Interviewer: A loop tryptophan stands out at this site on our target, a DinB-like domain-containing protein.

The target sequence is: MLPQKLKELWVGMEENRRITLTMVSGLSGSEFVSRKEGEWSIAEILEHLVLAETGTSKLIRKMLKENAGKLPAYPADDSVLTMRETARSLDRMTEAPEVAHPKGSYGKEEILRLAAQAREATRDSLTMLAGADPRSVEFPHPFFGSMNLYEWPRRIILEHERQHHPQIERILRDLGK

The starting minibinder is: SKQEAYEELKDFVEENFKDPLAKAGGLAAAEYQLKYAESPEEIKKFLKALKKLKKDDPDLAKYLMRSPFSPNQ

Modelled complex:
């Protein structure tokens, strides 16, 4: 059983994914990969989310493994685990050039399978994280600066998927849905 | 200086990330660091961590450098 703050992360991640799937599961395979010039398809957005989530879950496991036996225990009162305020926001980043689009290698069924697989790896990483104080290890994010092991999944998995929901809604409107 | 640290980070990204998405994300990260980092030391700390990560797990370094944003967000 996950401690309260990690359970809240998990529940939030799953709720955001439920919302995503409600928006896109009824789309055809061709609708999943449809895109306007200069924009991403649903499949490309999902691939981007999968890569960010996979990187975060691997980072958590790497940091815990490298510091095994050396970290304080998970806090008994985990209300201390919070997201620190920053002026650095994902919505303030420079737009990526066209060459930086995901390769779009996956159709609907494969990207949905990969998303589920990445989510299972996240669950495993959160289970491991329950054994140590997430505040005791930090790693610098290219855009947000240094974040601890509670902030990484909160920002890069939970909040990140939610931040793409308006983009997905716009694509659905463009598809007449 | 932040400019010198930025140039070191930019050069490292250009030389060490062949995947176009990771390279573009890394260059965007370098520009973001120049604009928002509080000191040259913050940029150097990121560069040091990135160098170590690229050596230890190149695929993870690639994953973390790919931008979490789309161009129309």
């Amino acid at each position: 059983m996950l401690p309260q703050k990690l359970k809240e992360l998990w529940v939030g991640m799953e709720e955001n994914r439920r919302i995503t799937l409600t928006m896109v599961s009824g789309l055809s395979g061709s609708e999943f990969v449809s895109r306007k010039e200069g924009e991403w398809s649903i499949a490309e957005i999902l691939e981007h989310l999968v890569l960010a989530e996979t990187g975060t879950s691997k980072l958590i496991r790497k940091m815990l493994k490298e510091n095994a036996g050396k970290l304080p225990a998970y806090p008994a009162d985990d209300s201390v685990l919070t997201m620190r305020e920053t002026a650095r926001s994902l919505d303030r980043m420079t737009e990526a050039p066209e060459v930086a689009h995901p390769k779009g290698s996956y159709g609907k069924e494969e990207i949905l399978r990969l998303a589920a697989q990445a989510r299972e790896a996240t669950r495993d990483s959160l289970t491991m994280l329950a054994g140590a104080d997430p505040r005791s290890v930090e790693f610098p994010h290219p855009f947000f600066g240094s974040m601890n092991l509670y902030e990484w999944p909160r920002r890069i998995i939970l909040e990140h998927e939610r931040q793409h929901h308006p983009q997905i809604e716009r694509i659905l409107r463009d598809l007449g849905k | 200086s932040k400019q010198e640290a930025y140039e070191e980070l930019k050069d490292f990204v250009e030389e060490n990330f062949k995947d176009p998405l990771a390279k573009a994300g890394g260059l965007a990260a370098a520009e973001y660091q120049l604009k928002y980092a509080e000191s040259p030391e913050e940029i150097k700390k990121f560069l040091k961590a990135l160098k170590k990560l690229k050596k230890d797990d190149p695929d993870l370094a690639k994953y973390l450098m790919r931008s979490p944003f789309s161009p129309n967000q």

How do we judge its mutants?

Designer: Each is compared with the parent sequence, the best design so far. All structures and binding effects here come from computation, not measurement.

Interviewer: Binder alanine 28 to isoleucine changes a helix 2 residue that grazes target Phe143. Does binding improve?

Designer: No, predicted binding is on a par. Ile28 reaches target Pro97 and Phe143 without evident benefit.

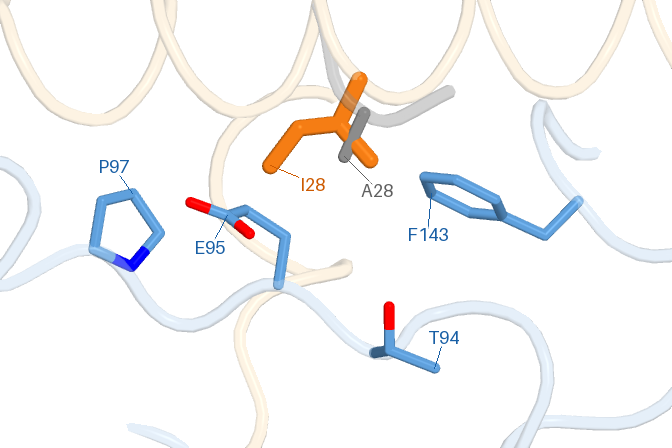
Alanine 28 (gray) to isoleucine (orange), with target Pro97 and Phe143 (blue). Here and below, any dashes link polar atoms that lie close in one sampled model; the text goes by what most predictions agree on, which may be fewer bonds.

Interviewer: Binder Leu53, in helix 3, rests against target Lys62 and Phe139. Does leucine 53 to aspartate strengthen binding?

Designer: No, predicted binding weakens sharply, and the binder cannot be placed reliably. A short, charged side chain probably cannot replace leucine against an aromatic ring.

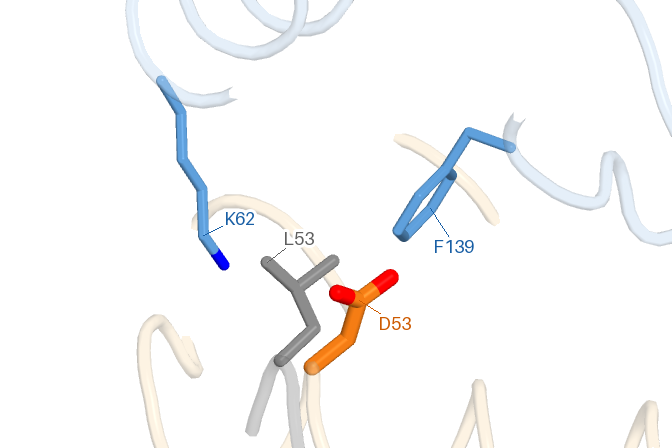
Leucine 53 to aspartate, with target Lys62 and Phe139.

Interviewer: In the binder's loops, Asp57 forms a salt bridge with target Lys58, and Ser70 meets target Trp40. How do aspartate 57 to isoleucine and serine 70 to alanine rate together?

Designer: Negative for predicted affinity. Ile57 trades the bridge for packing against target Lys62 and Phe139, while Ala70 stays on Trp40. The binder shifts, losing polar links to target Arg88 and Pro142. Neither mutation can be blamed alone.

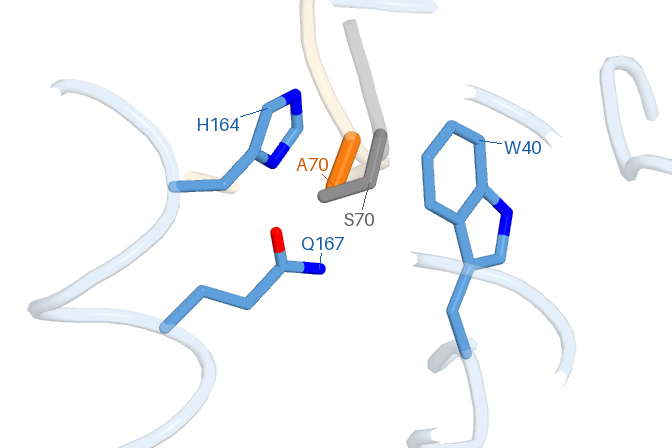
Serine 70 to alanine, with target Trp40, His164 and Gln167.

Interviewer: Binder loop residue Phe69 skims target Trp40, His48 and Met93. Does phenylalanine 69 to glutamine improve on the parent sequence?

Designer: No, modelled binding is similar. The pose moves and Gln69 meets target His141 and Phe143, with gains and losses elsewhere that may cancel.

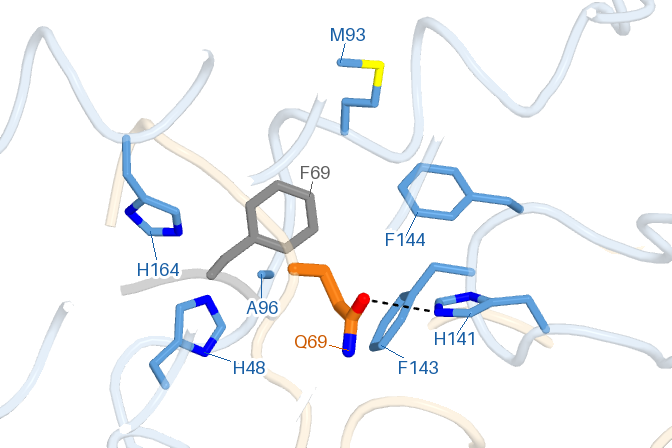
Phenylalanine 69 to glutamine, with target His48, Met93, His141 and Phe143.

Interviewer: Binder Ala24, in helix 2, touches target Pro97 and Ala100. Does alanine 24 to phenylalanine bring stronger binding?

Designer: No, computed binding matches the parent sequence. The ring adds target Ala96, but extra bulk seems unnecessary here.

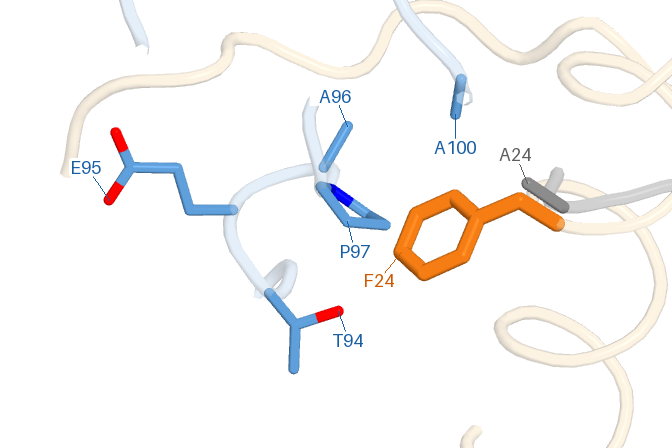
Alanine 24 to phenylalanine, with target Ala96, Pro97 and Ala100.

Interviewer: Binder Leu64, in helix 4, lies against target Gly55 and Trp152. How would you rate leucine 64 to asparagine?

Designer: Negative, the prediction says. Asn64 hardly reaches those residues or target Pro142. Its polar amide probably suits this nonpolar patch poorly, so leucine stays.

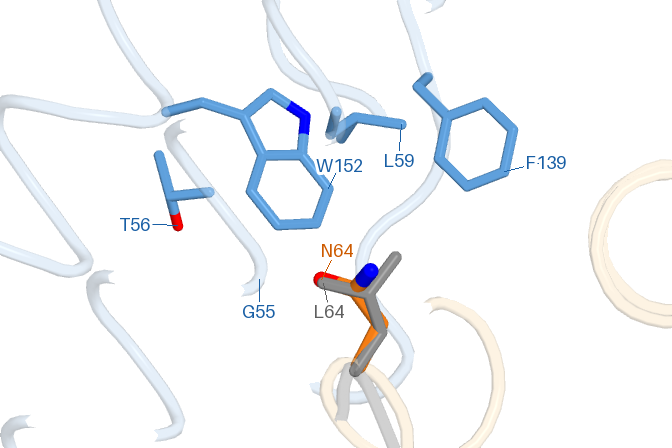
Leucine 64 to asparagine, with target Gly55 and Trp152.

Interviewer: Binder Pro68, also in helix 4, contacts target Leu90 and Phe143. Is binding better with proline 68 to phenylalanine?

Designer: Yes, predicted binding improves greatly, and this mutant becomes the parent sequence. Phe68 settles against target His141 and Pro142, and binder Tyr32 and Tyr36 gain target Arg92, though a few other contacts go. A larger nonpolar side chain probably fits this target loop better, and removing proline may also relax the helix.

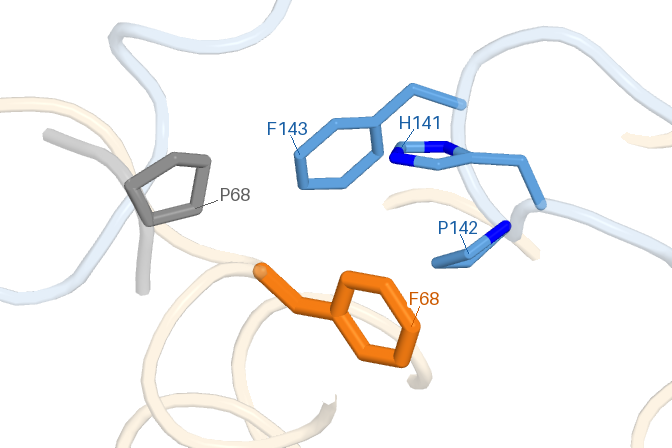
Proline 68 to phenylalanine, the old binder overlaid on the new pose, with target His141, Pro142 and Phe143.

Interviewer: Binder Leu21, in helix 2, touches target Ala100. Does leucine 21 to methionine tighten binding?

Designer: No, expected binding is about level. Met21 touches target Pro102 instead, apparently an even exchange.

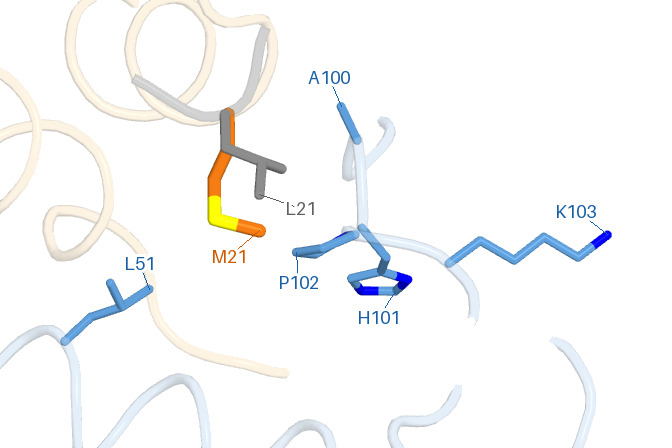
Leucine 21 to methionine, with target Ala100 and Pro102.

Interviewer: Binder Tyr63, in helix 4, leans on target Leu51 and Lys58. Is tyrosine 63 to isoleucine positive, negative or null?

Designer: Positive for predicted affinity, so it is carried forward. Ile63 holds both contacts and adds target Thr54, while binder Ser67 gains Leu51. A compact, branched hydrocarbon may nestle against this target helix better than a long ring.

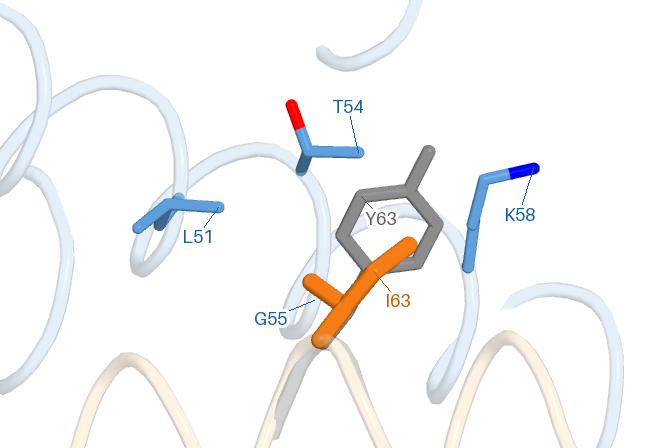
Tyrosine 63 to isoleucine, with target Leu51, Thr54 and Lys58.

Interviewer: Binder Tyr36, in helix 2, now meets target Arg92, and binder Ser70 meets target Met93. Do tyrosine 36 to glutamine and serine 70 to methionine together improve binding?

Designer: No, computed binding is comparable. Gln36 only brushes target Arg88 and Ser89, and Met70 keeps Met93. Both mutations could be neutral, or they could offset each other.

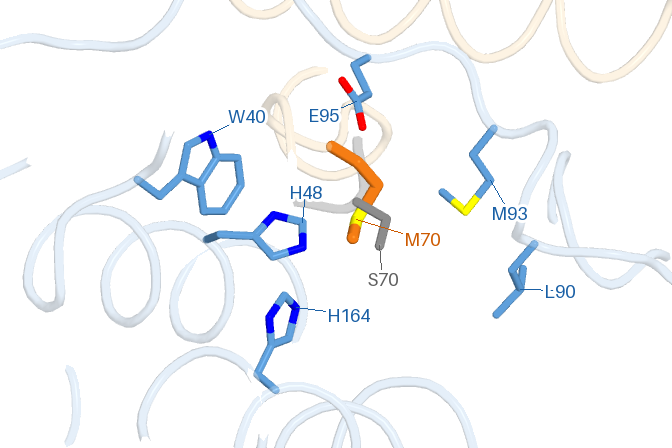
Serine 70 to methionine, with target Trp40, His48 and Met93.

Interviewer: Binder Phe46, in helix 3, covers target Pro140 and Pro142. Does phenylalanine 46 to tryptophan give stronger binding?

Designer: No, the prediction matches the parent sequence. Trp46 covers the same prolines, suggesting that either aromatic face serves.

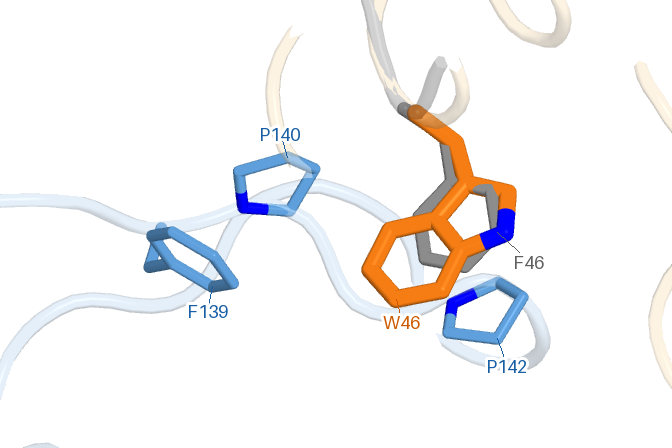
Phenylalanine 46 to tryptophan, with target Phe139, Pro140 and Pro142.

Interviewer: Binder Leu21 still touches target Ala100. How does leucine 21 to methionine rate with binder Ile63 present?

Designer: Most likely null for predicted affinity. Met21 again switches to target Pro102, one small nonpolar contact for another.

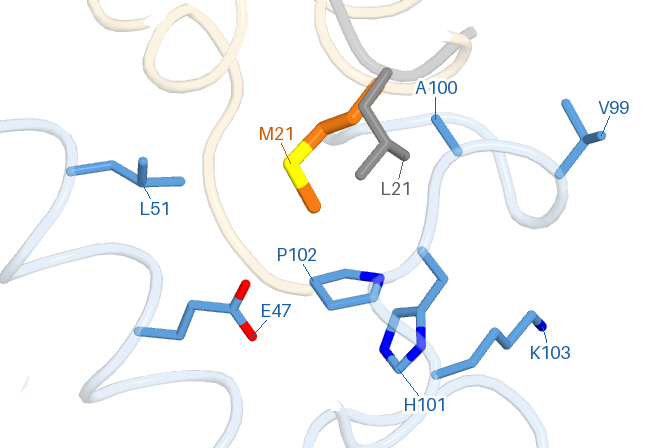
Leucine 21 to methionine, with target Val99, Ala100 and Pro102.

Interviewer: Binder Gln33, in helix 2, lies against target Pro142 and hydrogen-bonds to its backbone. Does glutamine 33 to leucine improve binding?

Designer: No, modelled binding is on a par, so it is not kept. Leu33 loses the hydrogen bond but stays against Pro142, where nonpolar packing may compensate.

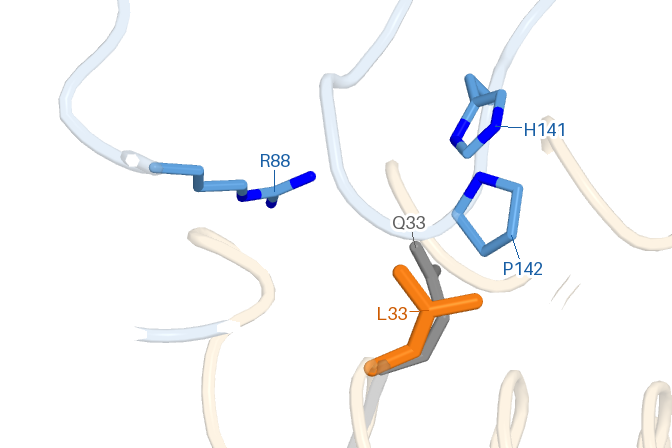
Glutamine 33 to leucine, with target His141 and Pro142.

Interviewer: Now pair glutamine 33 to leucine with phenylalanine 69 to alanine. Binder Gln33 has those same contacts, while Phe69 now touches target Ala96, Pro97 and Ala100, its backbone hydrogen-bonded to target His48. Is binding stronger?

Designer: Yes, stronger binding is predicted, and both enter the parent sequence. Leu33 sits on target Pro142. Ala69 keeps the backbone bond and meets target Val99, while binder Asn72 gains target Glu98. Since Leu33 alone changes little, Ala69 seems to matter, by itself or in combination. Its small size may let the two loops fit together better than phenylalanine or glutamine allows.

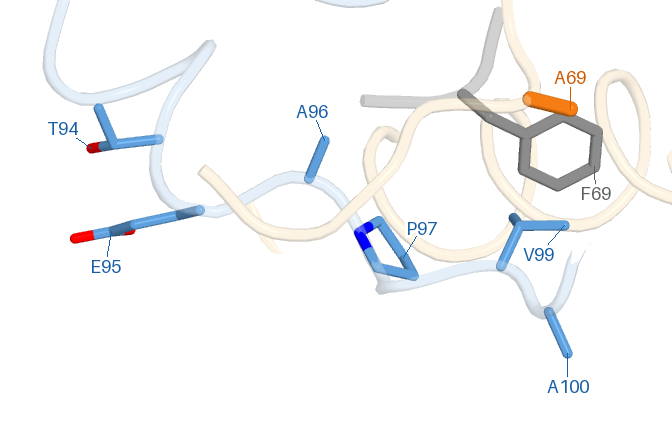
Phenylalanine 69 to alanine, with target Ala96, Pro97, Val99 and Ala100.

Interviewer: Binder Glu42, in helix 3, now just grazes target Gly145. How do you rate glutamate 42 to glutamine?

Designer: Null, by the prediction. Gln42 has no lasting contact with the target, so the charge seems dispensable in this pose.

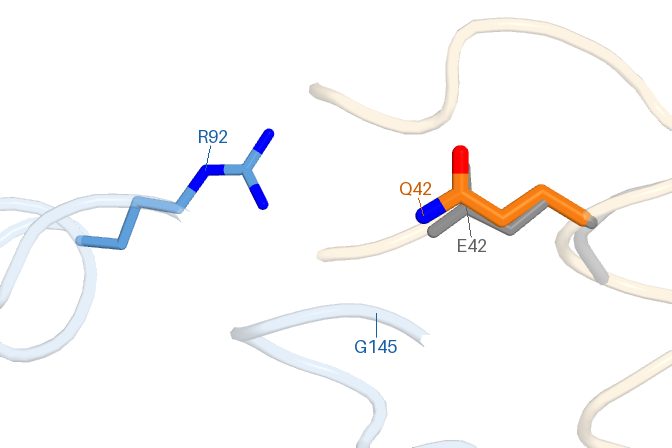
Glutamate 42 to glutamine, with target Arg92 and Gly145.

Interviewer: Binder Phe68 now spans target His141, Pro142 and Phe143. Does phenylalanine 68 to methionine improve on that?

Designer: No, expected binding is much the same. Met68 reaches all three, suggesting that a sizeable nonpolar side chain suffices without being aromatic.

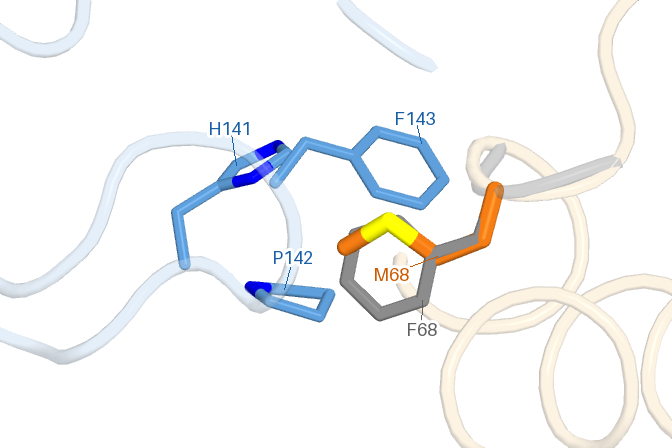
Phenylalanine 68 to methionine, with target His141, Pro142 and Phe143.

Interviewer: Binder Ile63 contacts target Leu51, Thr54 and Lys58. Does isoleucine 63 to serine strengthen binding?

Designer: No, computed binding weakens. Ser63 scarcely reaches target Leu51, Gly55 and Lys58, and binder Asp56 and Pro71 lose contacts too. Serine is probably too small and polar for this surface.

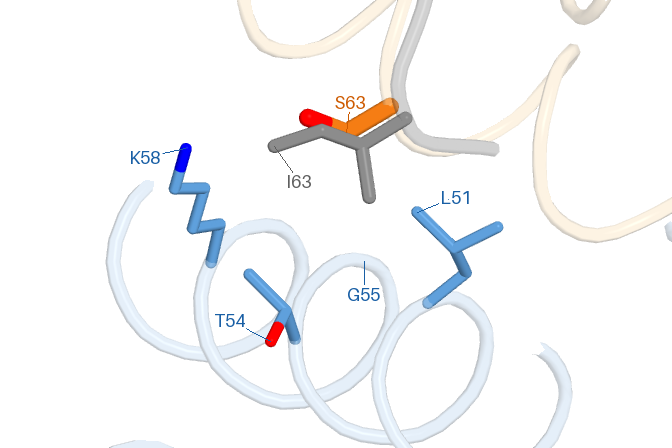
Isoleucine 63 to serine, with target Leu51, Thr54, Gly55 and Lys58.

Interviewer: Which design comes out best?

Designer: The one combining glutamine 33 to leucine, tyrosine 63 to isoleucine, proline 68 to phenylalanine and phenylalanine 69 to alanine. It is predicted to bind far better than the start, with a confidently modelled interface.

Its sequence is: SKQEAYEELKDFVEENFKDPLAKAGGLAAAEYLLKYAESPEEIKKFLKALKKLKKDDPDLAKILMRSFASPNQ

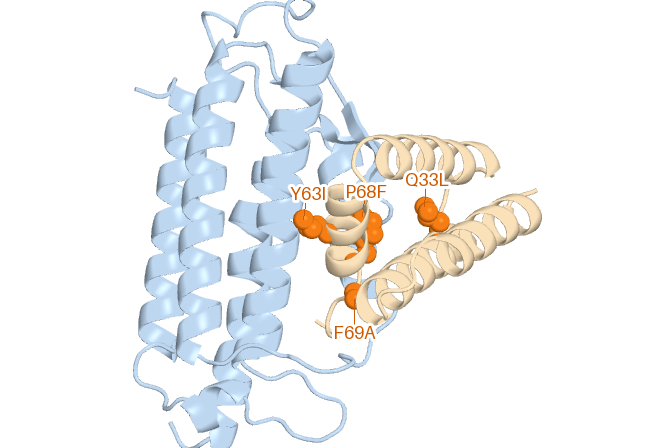
The final complex, with the target pale blue, the binder pale orange and side chains that differ from the start as orange spheres.

Interviewer: What does this target want from a binder?

Designer: The predictions favor well-fitted nonpolar side chains on two surfaces. Against the target stretch from Phe139 to Phe143, they favor phenylalanine or methionine at binder position 68 and leucine at 53, and accept either phenylalanine or tryptophan at 46. Against the target helix from Leu51 to Lys58, they favor isoleucine at binder position 63 and leucine at 64. They also prefer a small alanine at binder position 69, near target Val99, at least alongside leucine at 33.

They argue against proline at binder position 68, and against short polar or charged residues at 53, 63 and 64. Extra bulk at 24 or 28 adds contacts without improving predicted binding.